A tyrosine on a loop of the target, flanked in sequence by a lysine and an arginine, sat in the midst of the starting interface, with several binder side chains gathered around its ring. The target was a SprT-like domain-containing protein from Candidatus Curtissbacteria, possibly just one domain of it, and the binder was a 72-residue minibinder. All structures and outcomes described here came from computation, and none was measured in an experiment.

Target sequence: MRSDQWLEDKLDFLLRKYFANVKIKEPIEIKWGRNAKYRFGSIKLLKPRGLKFITKRSKPQKSIVTITSMFKDEKIPVAVVEYTIAHELCHYSHGFSSSNKRLFRHPHHGGVINQELTQRGAEELIAPFKTWLKSYRAKIRERRIKF

Starting binder sequence: QEQVYPPPLFAGDPEEEREALAHFRQMAERFRGLPAGRELAEKIREYEAVGDDPHLMHEVLDLFNELDELAQ

Predicted structure:
Amino acid sequence: MRSDQWLEDKLDFLLRKYFANVKIKEPIEIKWGRNAKYRFGSIKLLKPRGLKFITKRSKPQKSIVTITSMFKDEKIPVAVVEYTIAHELCHYSHGFSSSNKRLFRHPHHGGVINQELTQRGAEELIAPFKTWLKSYRAKIRERRIKF
Amino acid sequence: QEQVYPPPLFAGDPEEEREALAHFRQMAERFRGLPAGRELAEKIREYEAVGDDPHLMHEVLDLFNELDELAQ
């Protein structure tokens, strides 16, 4: 099973390799989430609670990337996990553009994330992810039929 | 507070979305005795009535994921 440290090391690796030019305005943390079968990752901006968010001296907010614990299984290709993290990091980089929030509705239509990954030199992750996804869709459809 | 998700597995694929929603309805029925199961059923109906609202779909997925964890 892939550890928390393995996941943290992957975040650091991807930031250095593909996202070195992205301005990091708050710490980015990563964790394993629920065993989600239809949604593999997410990114959340966590704001300080209580009076701290009111004052200028409060510690900065943080971004939390959550990856499905289904990917702790080492049989899942590493590139699939890396693609999923990189996808969230693209959303992080777009967080300063309000017009990009609607891209979440039409990922196949726009192709914006895969275009950005390609521009960053991460296109090598796209094909392994798509290949795995095709196999995974077949597997999950078979399990939905079986009770 | 501000959470951004990638599109779900079935985004852009109407057949996969239909099959996923059928699975979500089955989960809601299985857990109809719990508030989360009834909430899931209601949220699915709301999503289908509004159509293509990503916020509603993510609420459906949140409820489904909660129940799916109990089912394991």

That tyrosine was Y38. It was approached by the binder's L9 and F10 from a loop, A20, H23 and F24 from the first helix, and F64 from the third. The binder's N-terminal strand ran beside the target's strand from G41 to L45, while acidic binder residues met the target's R34, K37, R39, R141 and R144. Each variant was built on, and compared with, the best design so far, called the incumbent.

A20W gave a predicted loss. In the binder's first helix, the alanine's methyl group had rested against the target's Y38. With tryptophan there, the complex could not be modelled reliably, so its new contacts were unknown. The indole was plausibly too large for the space beside the tyrosine.

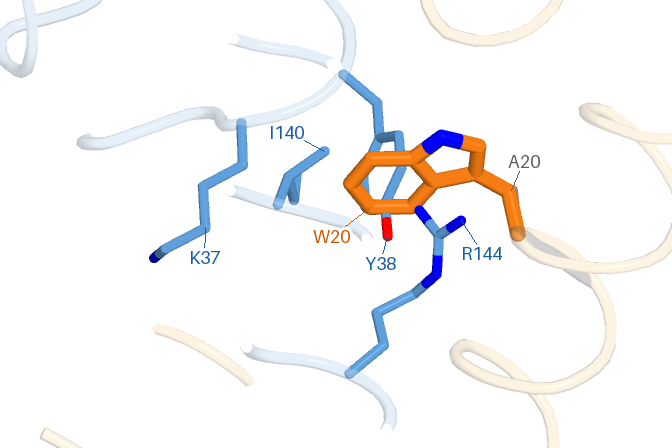
A20W laid onto the earlier pose near the target's K37, Y38, I140 and R144, with the old side chain gray, the new one orange and target residues blue, as in all the close-ups. Throughout, dashed lines are the polar contacts of just the one model drawn; only those that persist from model to model count as bonds in the text.

D13L+E19D left predicted binding about where it was. Binder loop position 13 only grazed the target's R137, whether as aspartate or leucine. In the first helix, E19 had lain against the target's R141 and formed a salt bridge with R144, whereas the shorter aspartate just brushed R144 and F147. The binder's L9 and A20 also shed some packing. These contacts did not explain the level outcome, and the incumbent stayed.

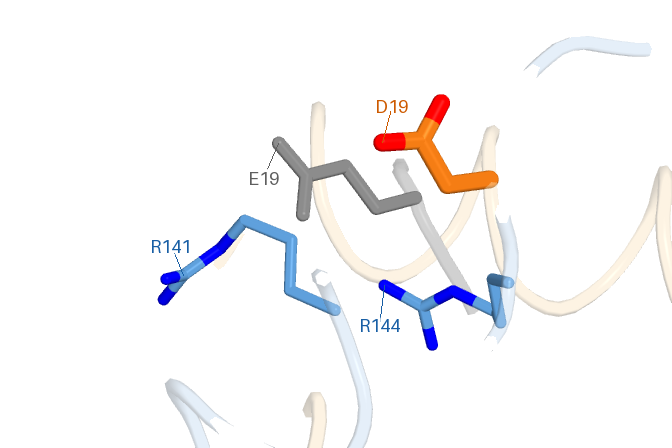
The E19D change beside the target's R141 and R144.

Q3W made little predicted difference. The glutamine, on the binder's strand, had hydrogen-bonded to the target's S42 and leaned on K44, while the tryptophan found no consistent partner. The glutamine's contacts therefore seemed dispensable, though the ring offered no reason to keep it.

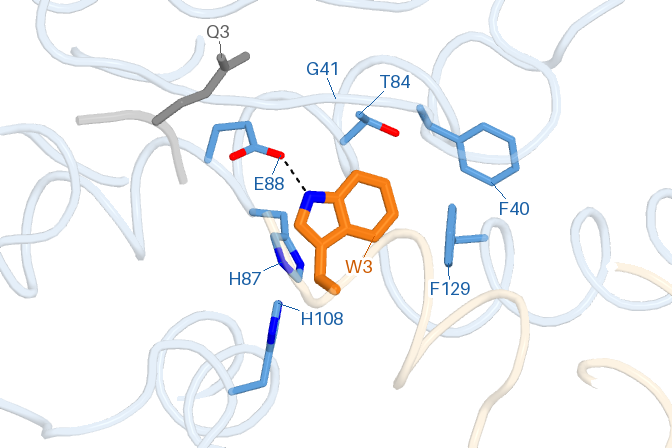
Q3W, with the old binder laid onto the new pose and target residues including F40, G41, H87 and F129.

F10Y+F64I was expected to hurt. Both phenylalanines had touched the target's Y38, one from the binder's loop and the other from its third helix, and the variant yielded no trustworthy arrangement of the two chains. An added hydroxyl at 10 or the removal of the ring at 64 could have disturbed this hydrophobic cluster, but their effects could not be separated.

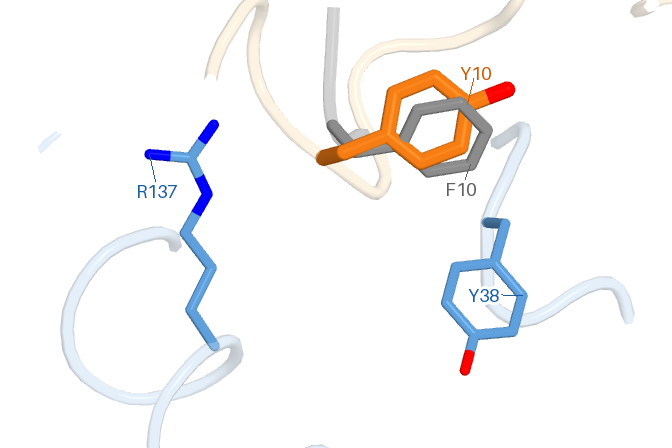
F10Y laid onto the earlier pose, with the target's Y38 and R137.

E19D alone was predicted to be roughly neutral. This time the aspartate kept the salt bridge to the target's R144, giving up only the glutamate's packing against R141. Arginine is long and flexible, which may have let it reach either acid. The change was not retained.

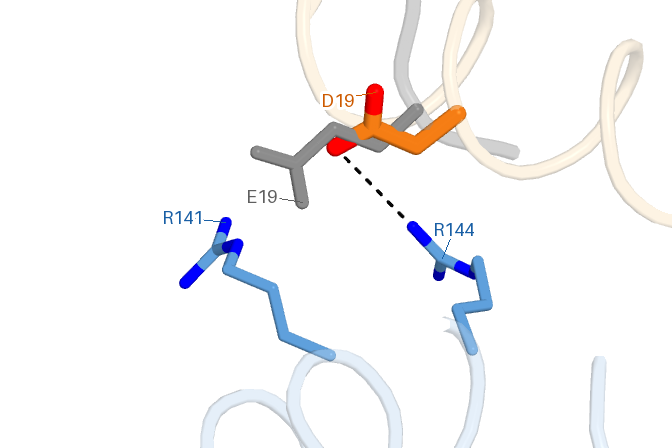
E19D and the target's R141 and R144.

With E2N, predicted binding again held steady. This residue near the binder's N-terminus had hydrogen-bonded to the target's L45 backbone to backbone, and asparagine did the same, as might be expected of a bond that uses no side-chain atoms. The binder's Q3 lost its bond to the target's S42, and L9 its packing against R137, without evident cost.

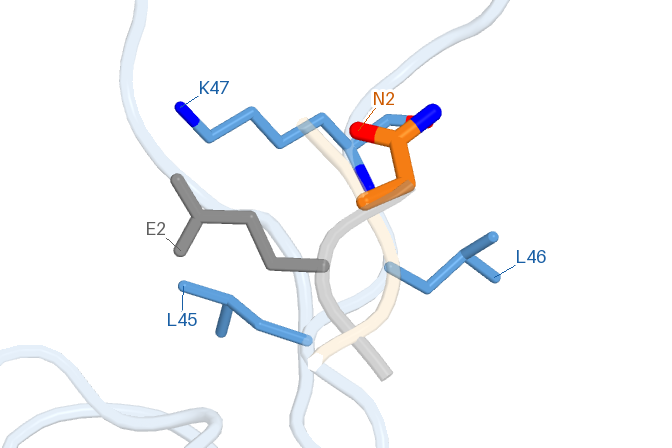
E2N next to the target's L45, L46 and K47.

P6L+F24Y brought a large predicted loss. P6, in the binder's strand, had fitted against the target's G41 and H87, and F24, in the first helix, against Y38. The variant's placement was too uncertain to interpret. Replacing proline frees the backbone, and adding a hydroxyl makes a ring harder to bury, so either change might have been responsible.

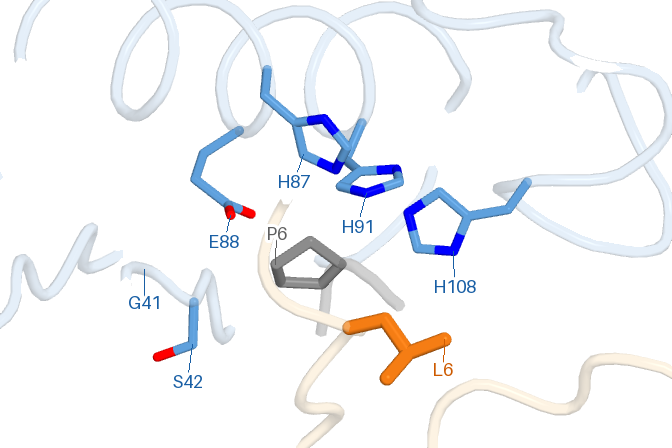
P6L among target residues including G41, S42, H87 and H91.

For A20Y, the prediction was a loss. Where the binder's alanine had sat snugly by the target's Y38, tyrosine left the complex without a dependable model. As with tryptophan, crowding was a reasonable inference.

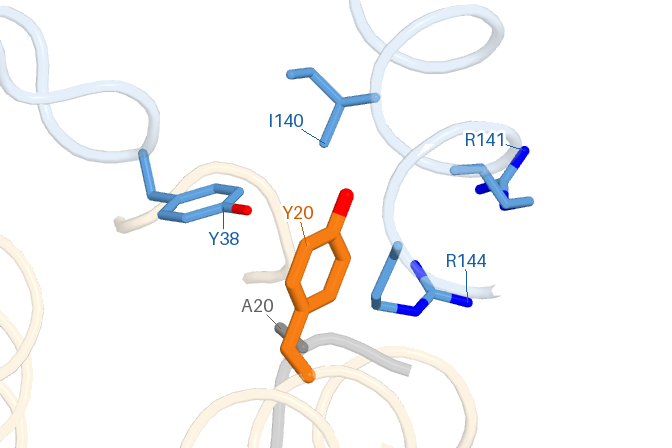
A20Y with the target's Y38, I140, R141 and R144.

P7W+N65L was expected to hurt badly. The binder's P7 had made only glancing contact with the target's H87, while N65, on the third helix, had lain against A36. No credible binding geometry emerged. Those modest old contacts did not account for so large an effect, and neither change could be blamed individually.

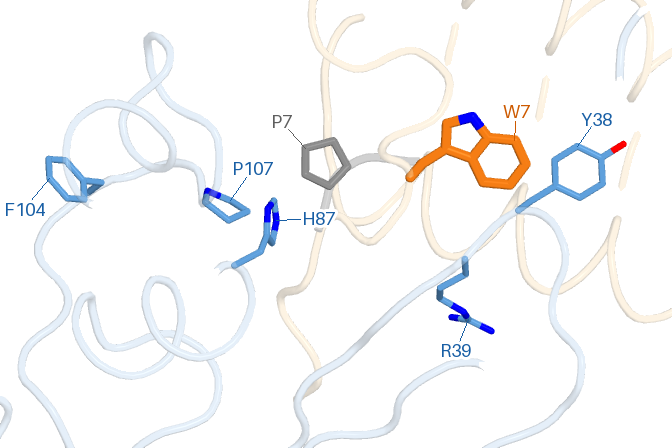
P7W near target residues including Y38, R39 and H87.

A large predicted loss followed F10Q. The change replaced an aromatic neighbor of the target's Y38 with a flexible, polar amide, and the binder could no longer be placed with confidence. Because it came alone, this change pointed directly to F10, whose ring probably helped to enclose the tyrosine or to hold the binder's loop in shape.

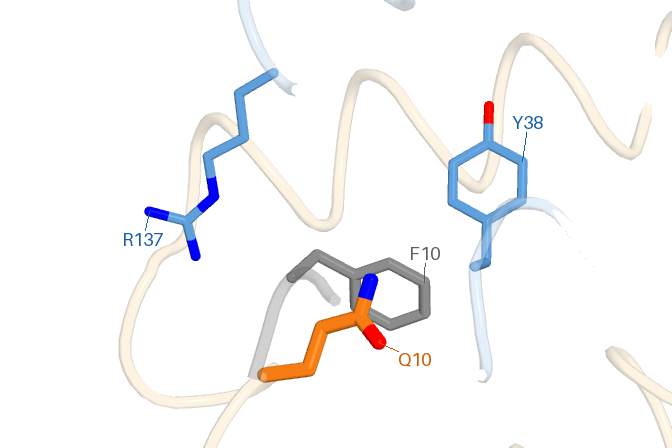
F10Q laid onto the earlier pose, beside the target's Y38 and R137.

Q1E was expected neither to help nor to hurt appreciably. The binder's first residue had skimmed the target's L45 and L46, and as glutamate it skimmed L45 and K47, forming no salt bridge with the lysine. The binder's P7 settled closer to the target's H87. A charge on a presumably mobile chain end seemed to offer little.

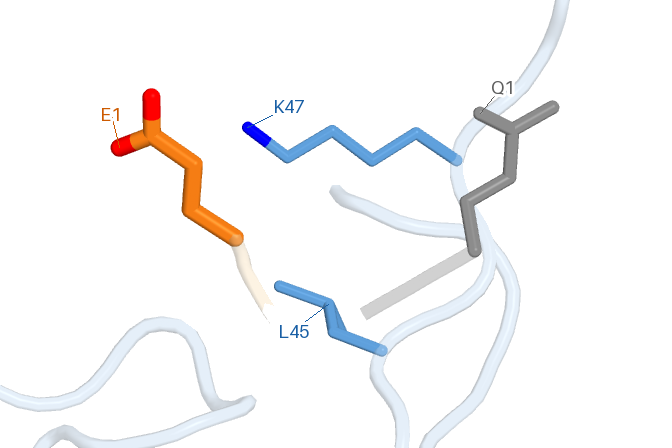
Q1E, with the old binder laid onto the new pose by the target's L45 and K47.

A20F produced a predicted loss. The binder's alanine contact with the target's Y38 again gave way to an unreliable model. Phenylalanine lacks the polar groups of tyrosine and tryptophan, so the similar outcomes of all three suggested that bulk was the shared problem.

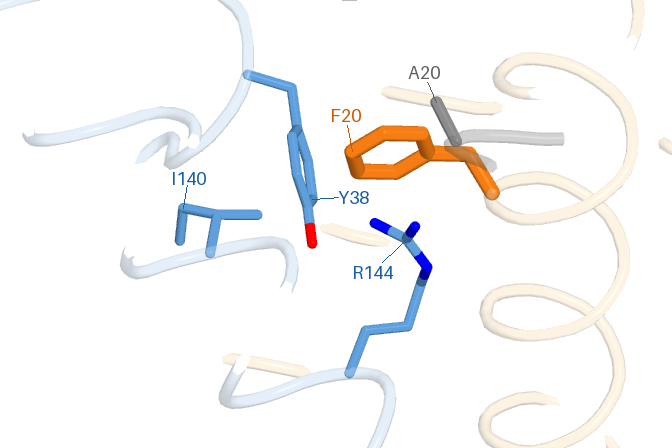
A20F beside the target's Y38, I140 and R144.

L61W came with a large predicted loss. The leucine, on the binder's third helix, had packed against the target's R39. Tryptophan can stack well on arginine, but here no convincing complex was obtained. The wider, rigid ring may not have fitted between the helix and the target's loop.

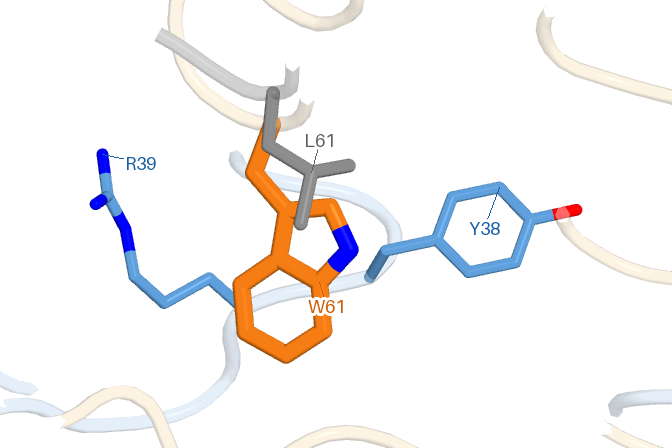
L61W with the target's Y38 and R39.

A20T+H23Y gave a large predicted gain and became the incumbent. In the binder's first helix, threonine preserved the alanine's contact with the target's Y38 and added a hydrogen bond to R144. H23 had hydrogen-bonded to Y38 and touched R144. Its replacement gave up that bond, lay against R144 and F147, and hydrogen-bonded to the backbone of I145.

Further along the helix, the binder's M27 and R30 now met the target's F147, while E16 switched its salt bridge from R141 to R137. The binder's H58 backbone bond and D62 salt bridge to the target's R39 dropped out. The gain plausibly came from engaging the target's C-terminal tail, with threonine small enough to fit where rings had not, but the credit belonged to the pair.

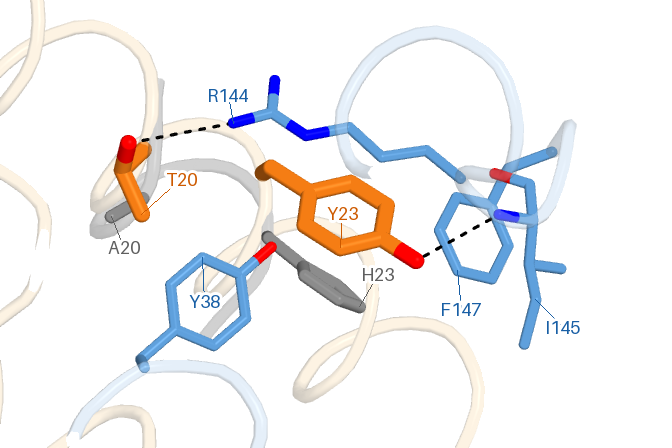
A20T+H23Y with the target's Y38, R144, I145 and F147.

F24Y, made on this new incumbent, was expected to hurt severely. The binder's phenylalanine had been in contact with the target's Y38, and adding a single hydroxyl left the binding mode unresolved. The ring's tip probably lay somewhere tight or nonpolar. This also made F24Y a plausible cause of the earlier P6L+F24Y result, without clearing P6L.

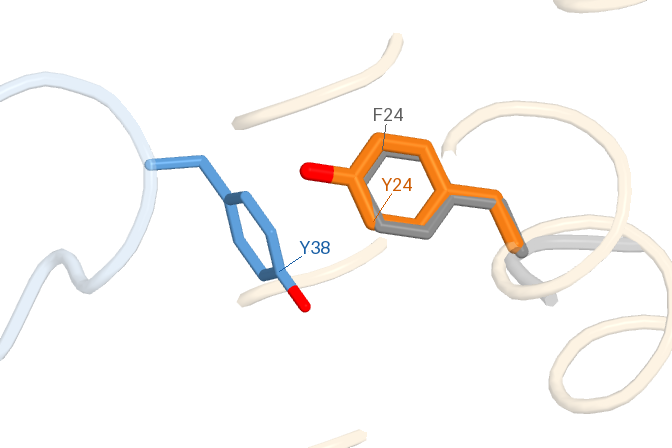
F24Y laid onto the earlier pose, next to the target's Y38.

V4F+E19D amounted to no clear predicted change. In the incumbent, the binder's V4 had a backbone hydrogen bond to the target's I43 and touched I43, H91, F96 and P107; phenylalanine kept only the I43 packing. D19 preserved the salt bridges to R141 and R144. The binder's P8 gained contact with the target's F40 and F129, and E16 a bridge to R141, while P6 left G41 and S42 and L9 lost its backbone bond to Y38. Gains and losses may have balanced, and neither change was kept.

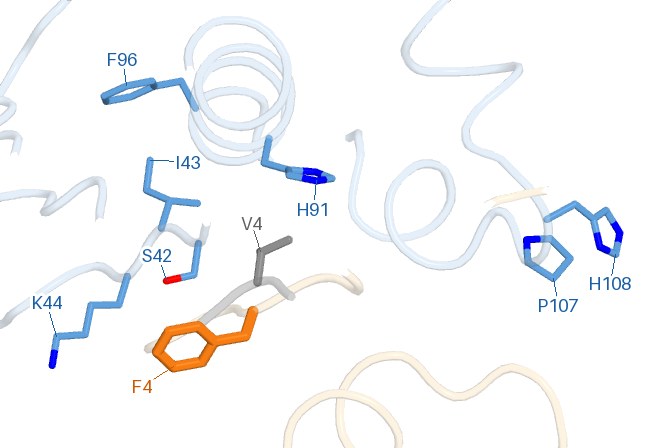
V4F among target residues including I43, H91, F96 and P107.

P7F delivered a large predicted gain and was carried forward. The binder's proline had touched the target's H108. Phenylalanine instead nestled among F40, G41, Y83, T84, H87 and F129, and formed backbone hydrogen bonds with F40 and G41. The change supplied both a ring suited to this largely aromatic pocket and a backbone NH, which proline lacks.

The strand pairing also shifted. The backbone bond to the target's L45 passed from the binder's E2 to Q3, V4 lost its bond to I43, and E2 formed a salt bridge with K44. Tryptophan at position 7 may have been too large for this pocket, although N65L could equally have caused that earlier loss.

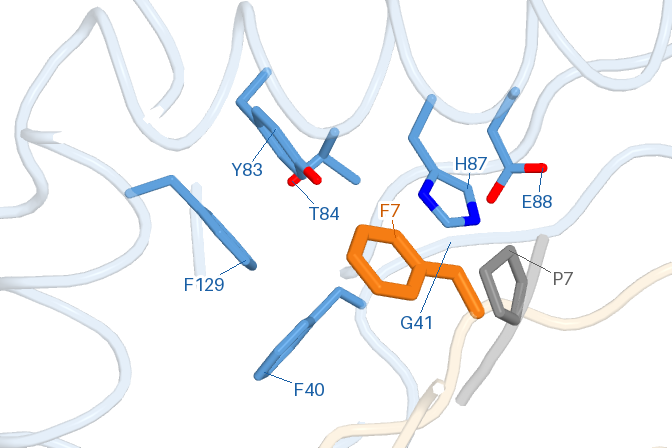
P7F, with the old binder laid onto the new pose and the target's F40, G41, Y83, T84, H87, E88 and F129.

The best design overall thus carried P7F+A20T+H23Y. Its interface was modelled confidently and represented a large predicted gain over the start.

Final binder sequence: QEQVYPFPLFAGDPEEERETLAYFRQMAERFRGLPAGRELAEKIREYEAVGDDPHLMHEVLDLFNELDELAQ

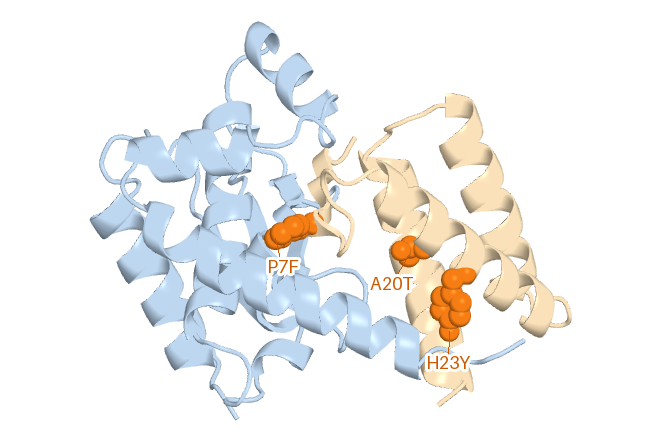
The whole final complex, with the target pale blue, the binder pale orange and side chains that differ from the start as orange spheres.

The predictions favored a close, largely nonpolar fit around the target's Y38, provided in the final model by the binder's L9, T20, Y23, F24, L61 and F64. They favored phenylalanine at 10 as well, though it no longer made a clear target contact. At position 7 they favored phenylalanine in the pocket by the target's F40, Y83, H87 and F129, on a strand able to pair with the target's backbone. A small threonine at 20 together with tyrosine at 23 was favored for reaching the target's R144, I145 and F147.

Acidic binder residues at 13, 16, 19, 62 and 68 complemented the target's R137, R141, R144, R39 and K37, though 19 tolerated either acid, and the changes tried at positions 1 to 4 mattered little. The predictions argued against aromatic bulk at 20, tryptophan at 61, glutamine at 10 and a hydroxyl on the ring at 24, all changes that added size or polarity to the close fit around the target's Y38 and R39.